Researcher: The target is a Limosilactobacillus protein from a MazF family toxin-antitoxin system: MRTNQIYTAYVSWGLDGKRRPVLIVEDKNKNVFCYRITSKYKNKSERIKKNYFPLMDWKIEGLDKQSYIDVGDIIKLSKEHVSFRLVGELSIRDIEALVEFIRNRYEI

The starting nanobody, numbered sequentially, is: EVQLVESGGRLVRTGGSLRLSCAASGFTGDPENIGWFRQAPGKEREVVAAIRTSDGSTWHADSVKGRFTISRDNAKNTVYLQMNSLKPEDTAVYYCAAFAYNPARGYKEEYWGQGTQVTVSS

This is the structural model for those sequences.
């Protein structure tokens, strides 16, 4: 797996039993570090929403609706326990905007 | 150290009942979710049922809805899976899993038990 690829996986935080999209940050040995991707934005607190980066090019990136990257938490997943399916990769403009979004969060 | 220890898996007949337990220890705070997964030979591991700890909401897979019930005893830090009307298709290794922040490492991760075998005979 490469940085900025989007995979789906069965994950323990999804209460509807569906594969959930994740953005790959680092593939290291038996583990994958990622951000979770969600379309559930509207009902979140304003504090949580500050961590949600809105994807501009979600359709060509392999997602079926407006989606957000939750940069509030890095997630470690085990390849031993989790099966991943590739669905896409971030566009260049979403990569650049994401980097700026993350930088601006940590410069306070 | 975080530990999840499943128990209760055994051989039962079709139509029988079984209760699985998962004893959780070593968490510094509540996990975000706790649930049960299962894996049959040659198949992907799949989620069976889960609890979100923030509000106690539960979810069950369509294949087990009405037959299986997840519950949690917060005082004992134990999660249960009550399994009724068992079918041969329920034969699998059942895993307890929790999703929680690891303060020593600075990320969220999944914690897994060793698994308990459930076998449903005809």
């Amino acid at each position: 797996m490469r940085t900025n690829q989007i995979y789906t996986a069965y994950v323990s935080w999804g209460l509807d039993g569906k594969r959930r999209p994740v953005l790959i940050v680092e593939d290291k040995n038996k583990n994958v570090f990622c951000y979770r991707i969600t379309s559930k934005y509207k009902n979140k607190s304003e504090r949580i929403k500050k961590n949600y980066f809105p994807l501009m090019d979600w359709k060509i990136e392999g997602l079926d609706k407006q989606s957000y990257i939750d940069v509030g938490d890095i997630i470690k997943l085990s390849k031993e326990h989790v099966s991943f399916r590739l669905v896409g990769e971030l566009s260049i403009r979403d990569i650049e905007a994401l980097v700026e979004f993350i930088r601006n969060r940590y410069e306070i | 150290e975080v530990q999840l220890v499943e128990s209760g898996g055994r051989l039962v007949r079709t139509g029988g009942s079984l209760r699985l337990s998962c004893a959780a220890s070593g968490f510094t705070g509540d996990p975000e979710n706790i649930g049960w997964f299962r894996q049959a030979p040659g198949k992907e591991r799949e989620v069976v049922a889960a609890i979100r700890t923030s509000d106690g909401s539960t979810w069950h897979a369509d294949s087990v809805k009405g037959r299986f019930t997840i519950s949690r005893d917060n005082a004992k830090n134990t999660v249960y899976l009550q399994m009724n009307s068992l079918k041969p298709e329920d034969t699998a290794v059942y895993y307890c899993a929790a999703f929680a922040y690891n303060p020593a490492r600075g990320y969220k991760e999944e914690y897994w038990g060793q698994g308990t075998q459930v076998t449903v005979s005809s």

Modeller: All structures and binding effects here are computed predictions, not laboratory measurements.

Researcher: What does N33Q+Y107M+K108R do? On the target, binder Asn33 hydrogen-bonds to Ser12, binder Tyr107 contacts Phe33, Ile74 and Lys76, and binder Lys108 pairs with Asp73.

Modeller: Computed binding is about level, so the starting design stays. Gln33 adds contact with target Trp13 and Leu15, Met107 loses target Lys76, and Arg108 behaves like lysine. Gains and losses may cancel.

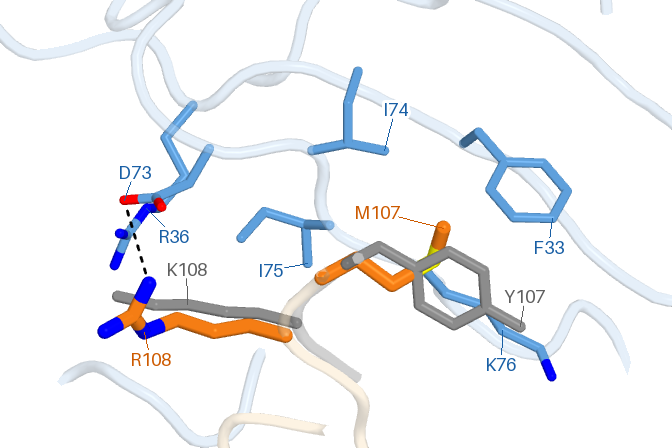
K108R and Y107M near target Phe33, Asp73 and Lys76, with old side chains gray, new ones orange and target residues blue. In every panel, a dashed line is a polar contact in that particular model; a bond that most other predictions lack is treated as absent in the text.

Researcher: And E32D+N33R+E110D? Binder Glu32 forms a salt bridge with target Arg36, while Glu110, like Asn33, hydrogen-bonds to target Ser12.

Modeller: This variant is expected to be a weaker binder. Those bonds disappear, and Asp110 bonds to the backbone of target Lys76 and Ser78. The aspartates may be too short for the original partners.

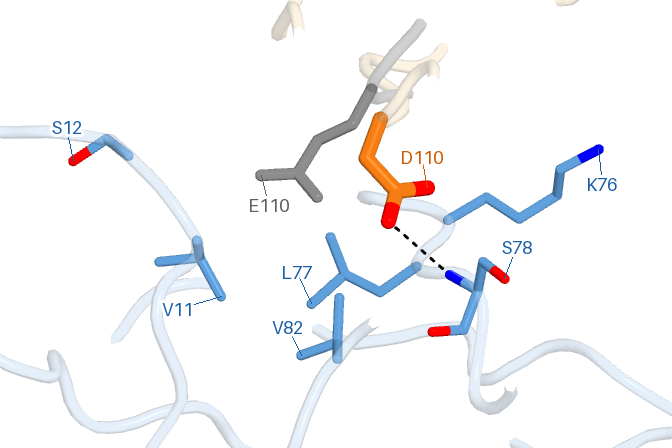
E110D near target Ser12, Lys76 and Ser78.

Researcher: What about N33S+I34S+Y101R? Of these binder residues, only Asn33 has a steady contact, with target Ser12's backbone.

Modeller: Computed binding goes up, making this the best design so far. Ser33 bonds to both backbone and side chain of target Ser12, which Ser34 only grazes. Arg101 forms a salt bridge with target Asp73. Either gain could contribute.

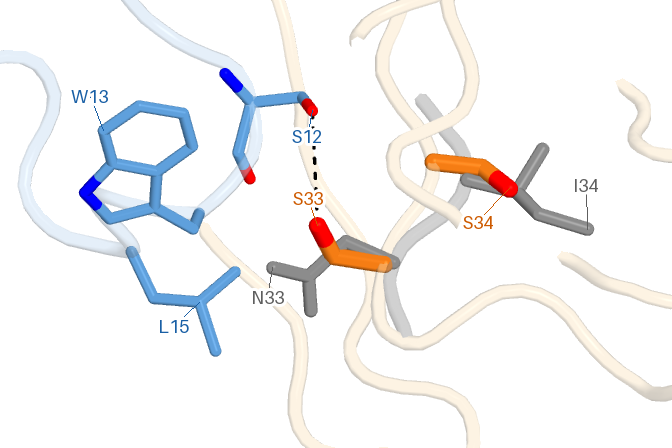
N33S and I34S near target Ser12 and Trp13.

Researcher: In S57M+K108E, binder Ser57 starts out brushing target Leu15, and Lys108 pairs with target Asp73 close to positively charged Arg36.

Modeller: The swaps are predicted to stabilize the complex, and both carry forward. Met57 remains peripheral. Glu108 keeps the backbone bonds to target Ile74 and Lys76 but exchanges one like-charge neighbour for another, Asp73. Binder Ser33 fits closer, though the contacts offer no clear explanation.

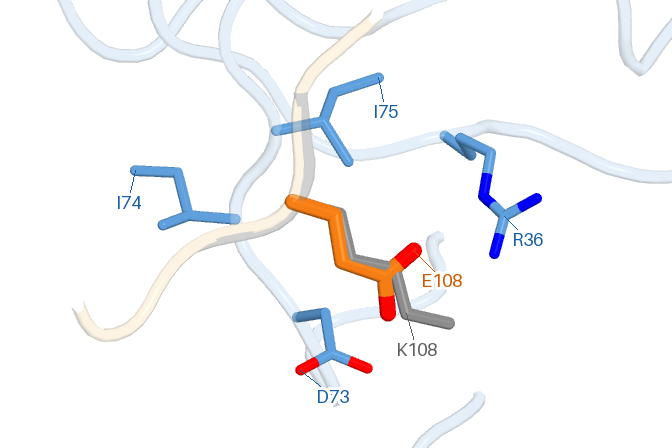
K108E near target Arg36 and Asp73.

Researcher: How does S33K+G35A+E109Y fare? Binder Ser33 bonds to target Ser12 and Trp13, Gly35 skims target Ser12, and Glu109 pairs with target Lys76.

Modeller: Computed binding falls sharply. No reliable bound arrangement emerges, so contacts cannot tell us why.

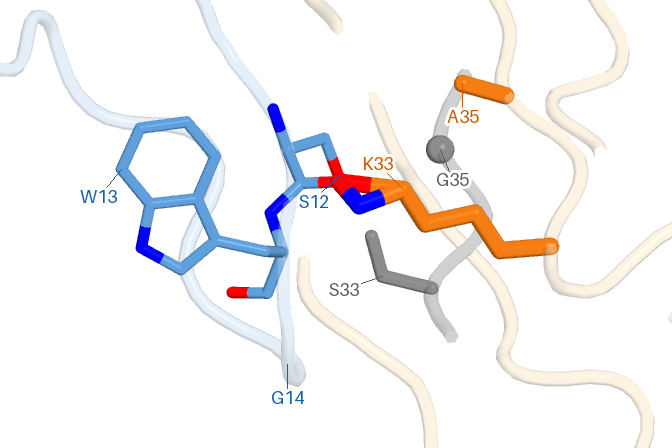
S33K and G35A with target Ser12, Trp13 and Gly14.

Researcher: And E32D+S34R+G35N? Binder Glu32 pairs with target Arg36, while Ser34 and Gly35 hardly reach target Ser12.

Modeller: A much weaker binder is expected. The salt bridge goes, no new residue makes a firm contact, and binder Ser33 loses target Trp13. Larger neighbours may displace it.

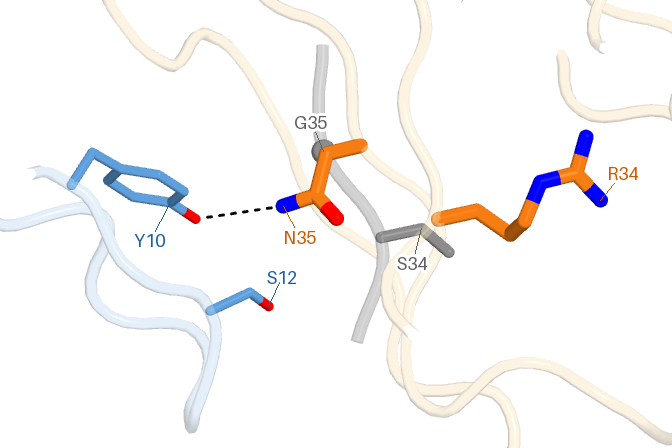
G35N and S34R near target Tyr10 and Ser12.

Researcher: What of W59R+E110N? Binder Trp59 covers target Leu15 through Gly17, and Glu110 links target Ser12 and Lys76.

Modeller: This is predicted to destabilize the complex greatly. Arg59 retains only target Leu15, and Asn110 makes just glancing contacts. Both losses probably matter.

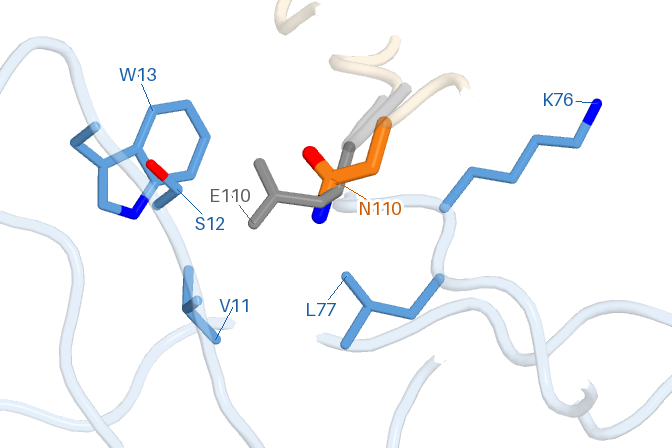
E110N near target Ser12, Lys76 and Leu77.

Researcher: Next is A50W+E108S+E109Y. Binder Ala50 grazes target Ser12 and Leu15, Glu108 lies against target Asp73, and Glu109 pairs with target Lys76.

Modeller: Computed binding drops steeply. Trp50 makes fuller contact and Ser108 hydrogen-bonds to target Asp73, but binder positions 32 and 109 lose their salt bridges, and Ser33 loses target Ser12. Those losses may outweigh the gains.

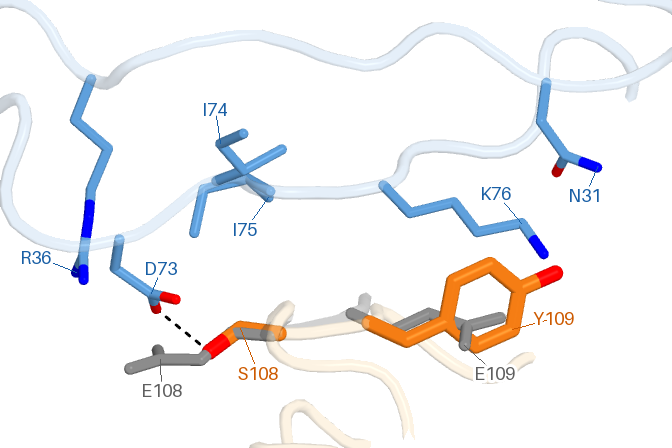
E108S and E109Y near target Asp73 and Lys76.

Researcher: And F99L+E108K? Binder Phe99 rests against target Trp13, Arg36 and Ile75, while Glu108 sits by target Asp73.

Modeller: This is expected to be a stronger binder and becomes the best design so far. Leu99 keeps target Trp13 and Ile75, and Lys108 regains its salt bridge to target Asp73. Leucine may fit better. Both charges at 108 appear in improved variants, so the bridge alone is no sure explanation.

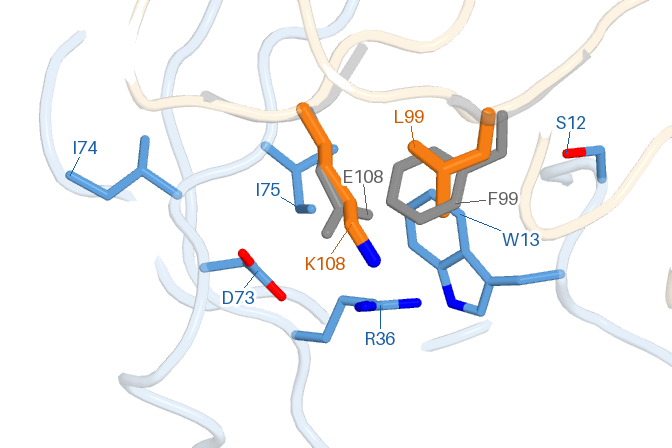
E108K and F99L near target Trp13, Asp73 and Ile75.

Researcher: What happens with R52K+L99V? Binder Arg52 touches target Leu15, and Leu99 spans target Trp13 and Ile75.

Modeller: Computed binding hardly moves, and neither swap is kept. Lys52 preserves its contact, while Val99 loses target Ile75, apparently a tolerable loss.

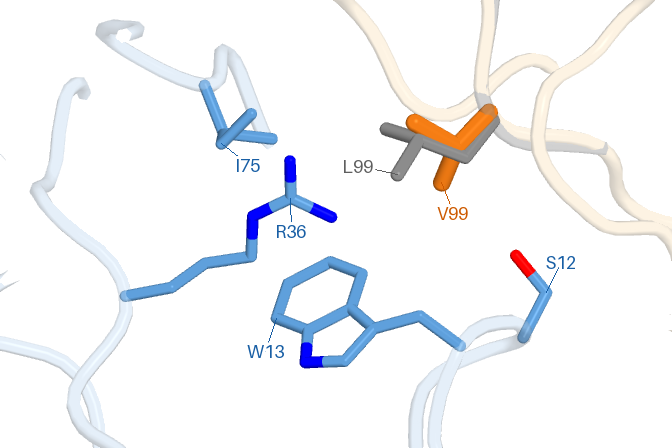
L99V near target Trp13 and Ile75.

Researcher: And Y107M+E110F? Binder Tyr107 lies against target Phe33, Ile74 and Lys76, and Glu110 bonds to target Ser12.

Modeller: Predicted stability is similar, so the best design so far stands. Met107 loses target Lys76. Phe110 gives up the serine bonds but meets target Val11, Leu77 and Val82, so hydrophobic contact may compensate.

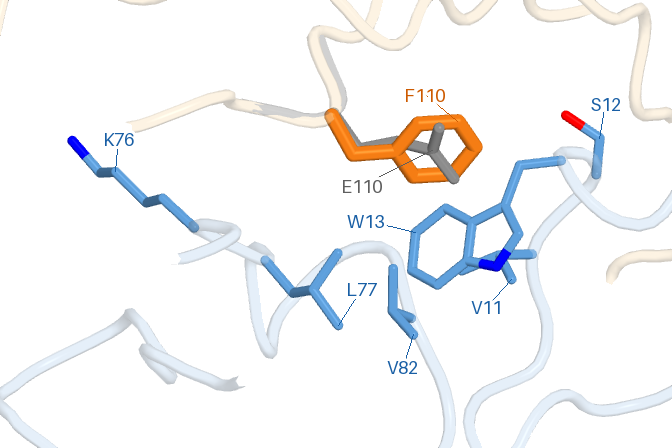
E110F near target Val11, Leu77 and Val82.

Researcher: Y107D+E110D replaces the same binder residues, beside target Phe33 and Ser12 respectively. What follows?

Modeller: The complex is predicted to be much less stable. Asp107 scarcely reaches target Phe33 and Ile74, and Asp110 misses target Ser12. A short, charged side chain probably suits the hydrophobic patch facing 107 poorly.

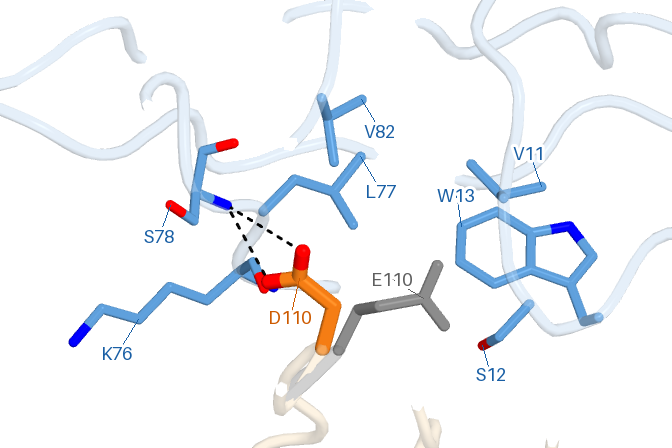
E110D near target Ser12, Leu77 and Ser78.

Researcher: How about L99Y+E110F? Binder Leu99 contacts target Trp13 and Ile75, and Glu110 bonds to target Ser12 and Lys76.

Modeller: Computed binding goes far down. Tyr99 keeps leucine's partners, but Phe110 lacks glutamate's bonds, and binder Glu32 loses target Arg36. Since E110F is tolerated alongside Y107M, tyrosine's bulk is the likelier problem.

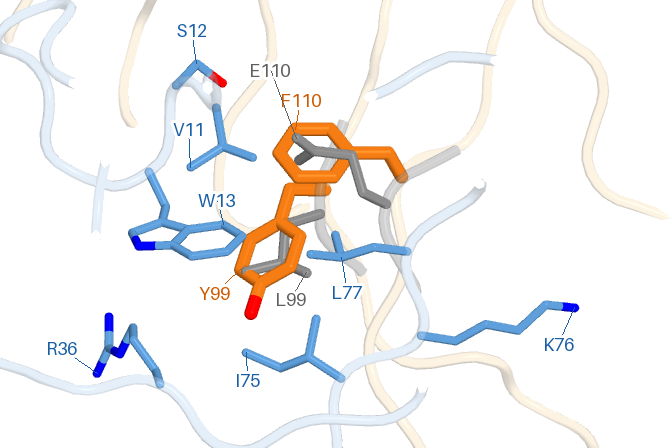
E110F and L99Y near target Trp13, Arg36 and Leu77.

Researcher: And S33E+L99Y? Binder Ser33 bonds to target Ser12, and both old residues touch target Trp13.

Modeller: This variant is expected to bind far more weakly. Glu33 leaves target Ser12, bonding to the backbone of Trp13 and Gly14. Tyr99 again coincides with loss of the bridge to target Arg36, suggesting crowding.

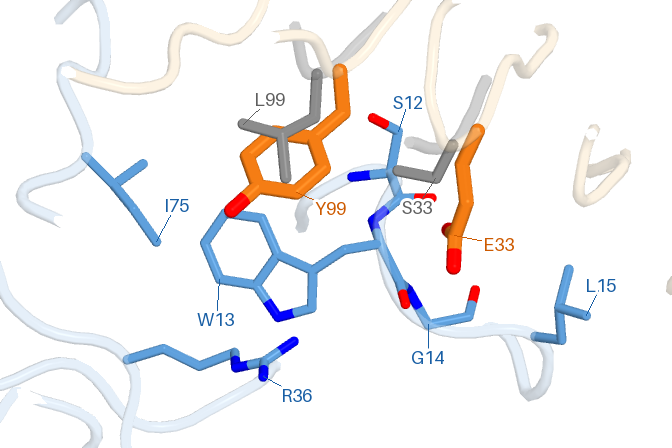
S33E and L99Y near target Ser12, Trp13 and Arg36.

Researcher: What does R52L+K108R do? Binder Arg52 contacts target Leu15, and Lys108 pairs with target Asp73.

Modeller: It is predicted to destabilize the complex. Those contacts persist, but binder Arg101 loses target Asp73, perhaps through competition with Arg108.

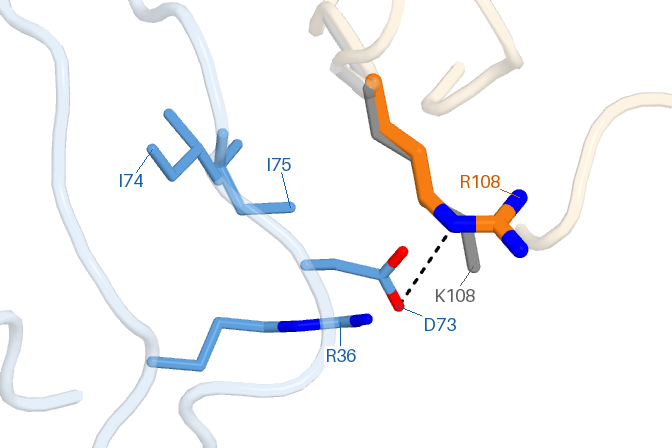
K108R near target Arg36 and Asp73.

Researcher: And I51L+L99Q? Binder Ile51 brushes target Leu15, while Leu99 meets target Trp13 and Ile75.

Modeller: Computed binding goes down. Leu51 stays marginal, and Gln99 hydrogen-bonds to target Arg36 but loses Ile75. Valine loses that contact without evident cost, so polarity may be the trouble.

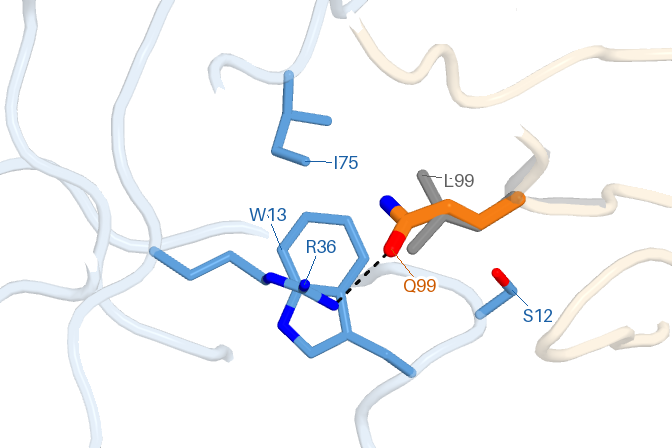
L99Q near target Trp13, Arg36 and Ile75.

Researcher: What about I51G+R52K? Both binder residues touch target Leu15, Ile51 only faintly.

Modeller: Predicted binding is essentially unchanged, and the swaps are not kept. Lys52 maintains the contact and binder Met57 joins it. The side chain at 51 seems to contribute little.

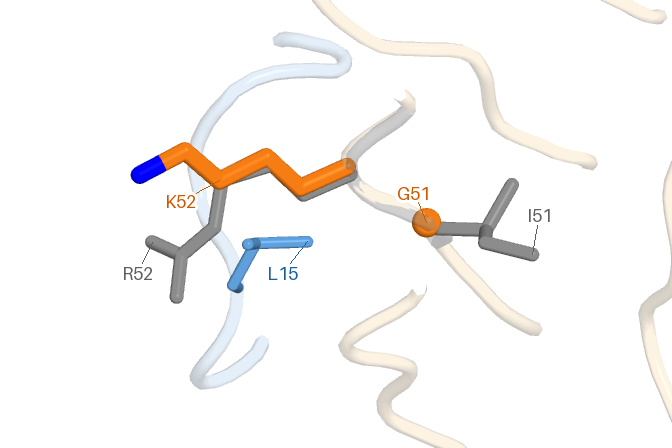
R52K and I51G near target Leu15.

Researcher: And L99W+E110F? Binder Leu99 sits against target Trp13 and Ile75, with Glu110 bonded to target Ser12 and Lys76.

Modeller: Strong destabilization is predicted. Both rings find hydrophobic contacts, including target Leu77, but the hydrogen bonds at 110 and the bridge to target Arg36 vanish. Position 99 again looks overfilled.

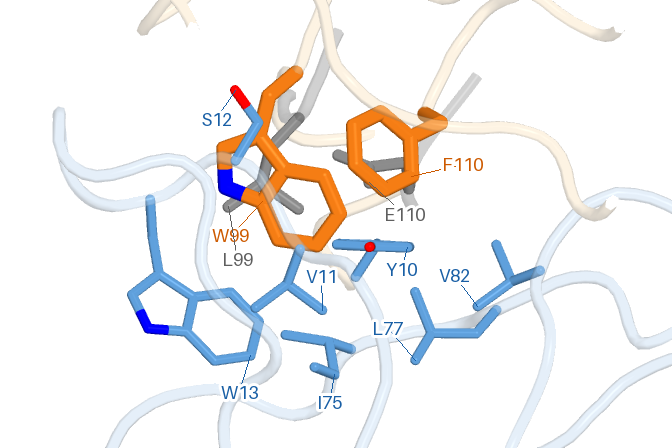
E110F and L99W near target Trp13, Ile75 and Leu77.

Researcher: How does W59T+L99F fare? Binder Trp59 covers target Leu15 through Gly17, and Leu99 touches target Trp13 and Ile75.

Modeller: It is expected to be a much weaker binder. Thr59 reaches only target Leu15, and Phe99 trades target Ile75 for Ser12. Earlier best designs contain Phe99, so losing tryptophan is the likelier main cause.

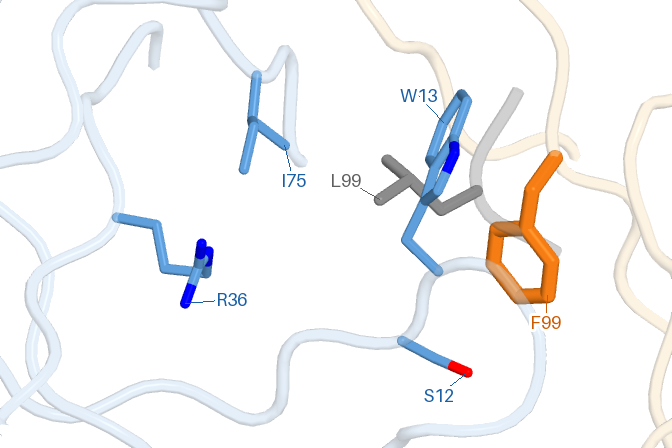
L99F near target Ser12, Trp13 and Ile75.

Researcher: Which design is best overall?

Modeller: The one carrying N33S+I34S+S57M+F99L+Y101R, predicted to bind far more strongly than the start: EVQLVESGGRLVRTGGSLRLSCAASGFTGDPESSGWFRQAPGKEREVVAAIRTSDGMTWHADSVKGRFTISRDNAKNTVYLQMNSLKPEDTAVYYCAALARNPARGYKEEYWGQGTQVTVSS

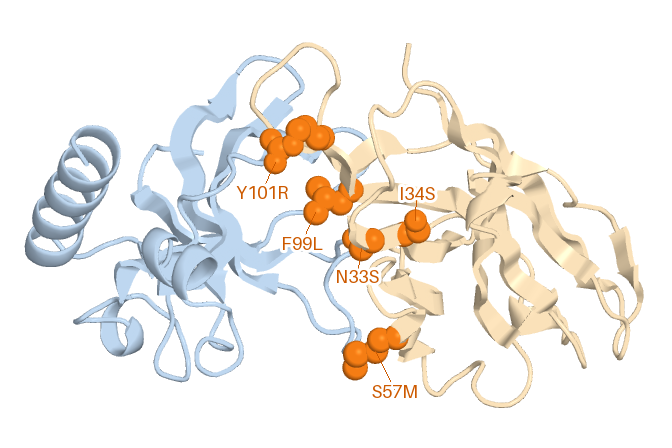
The final complex, with the target pale blue, the binder pale orange and side chains that differ from the start as orange spheres.

Researcher: What does this target want from a binder?

Modeller: The predictions favor gripping both the target's Ser12 to Gly17 loop and its Asp73 to Leu77 stretch. On the binder, that means a small hydrogen-bonding serine at 33, a broad tryptophan at 59, a modest aliphatic residue at 99, and tyrosine or methionine at 107. Glu110 links both regions, though phenylalanine is tolerated alongside Met107, and position 108 contributes backbone bonds with varied side chains.

Around that core, the favored design pairs binder Glu32 with target Arg36, Glu44 with target Arg19 and Arg85, Arg101 and Lys108 with target Asp73, and Glu109 with target Lys76.

The predictions disfavor variants with charged residues at binder position 33, tyrosine, tryptophan or glutamine at 99, aspartate at 32, 107 or 110, tyrosine at 109, or a replacement for Trp59. Because the swaps come in groups, each preference remains an inference.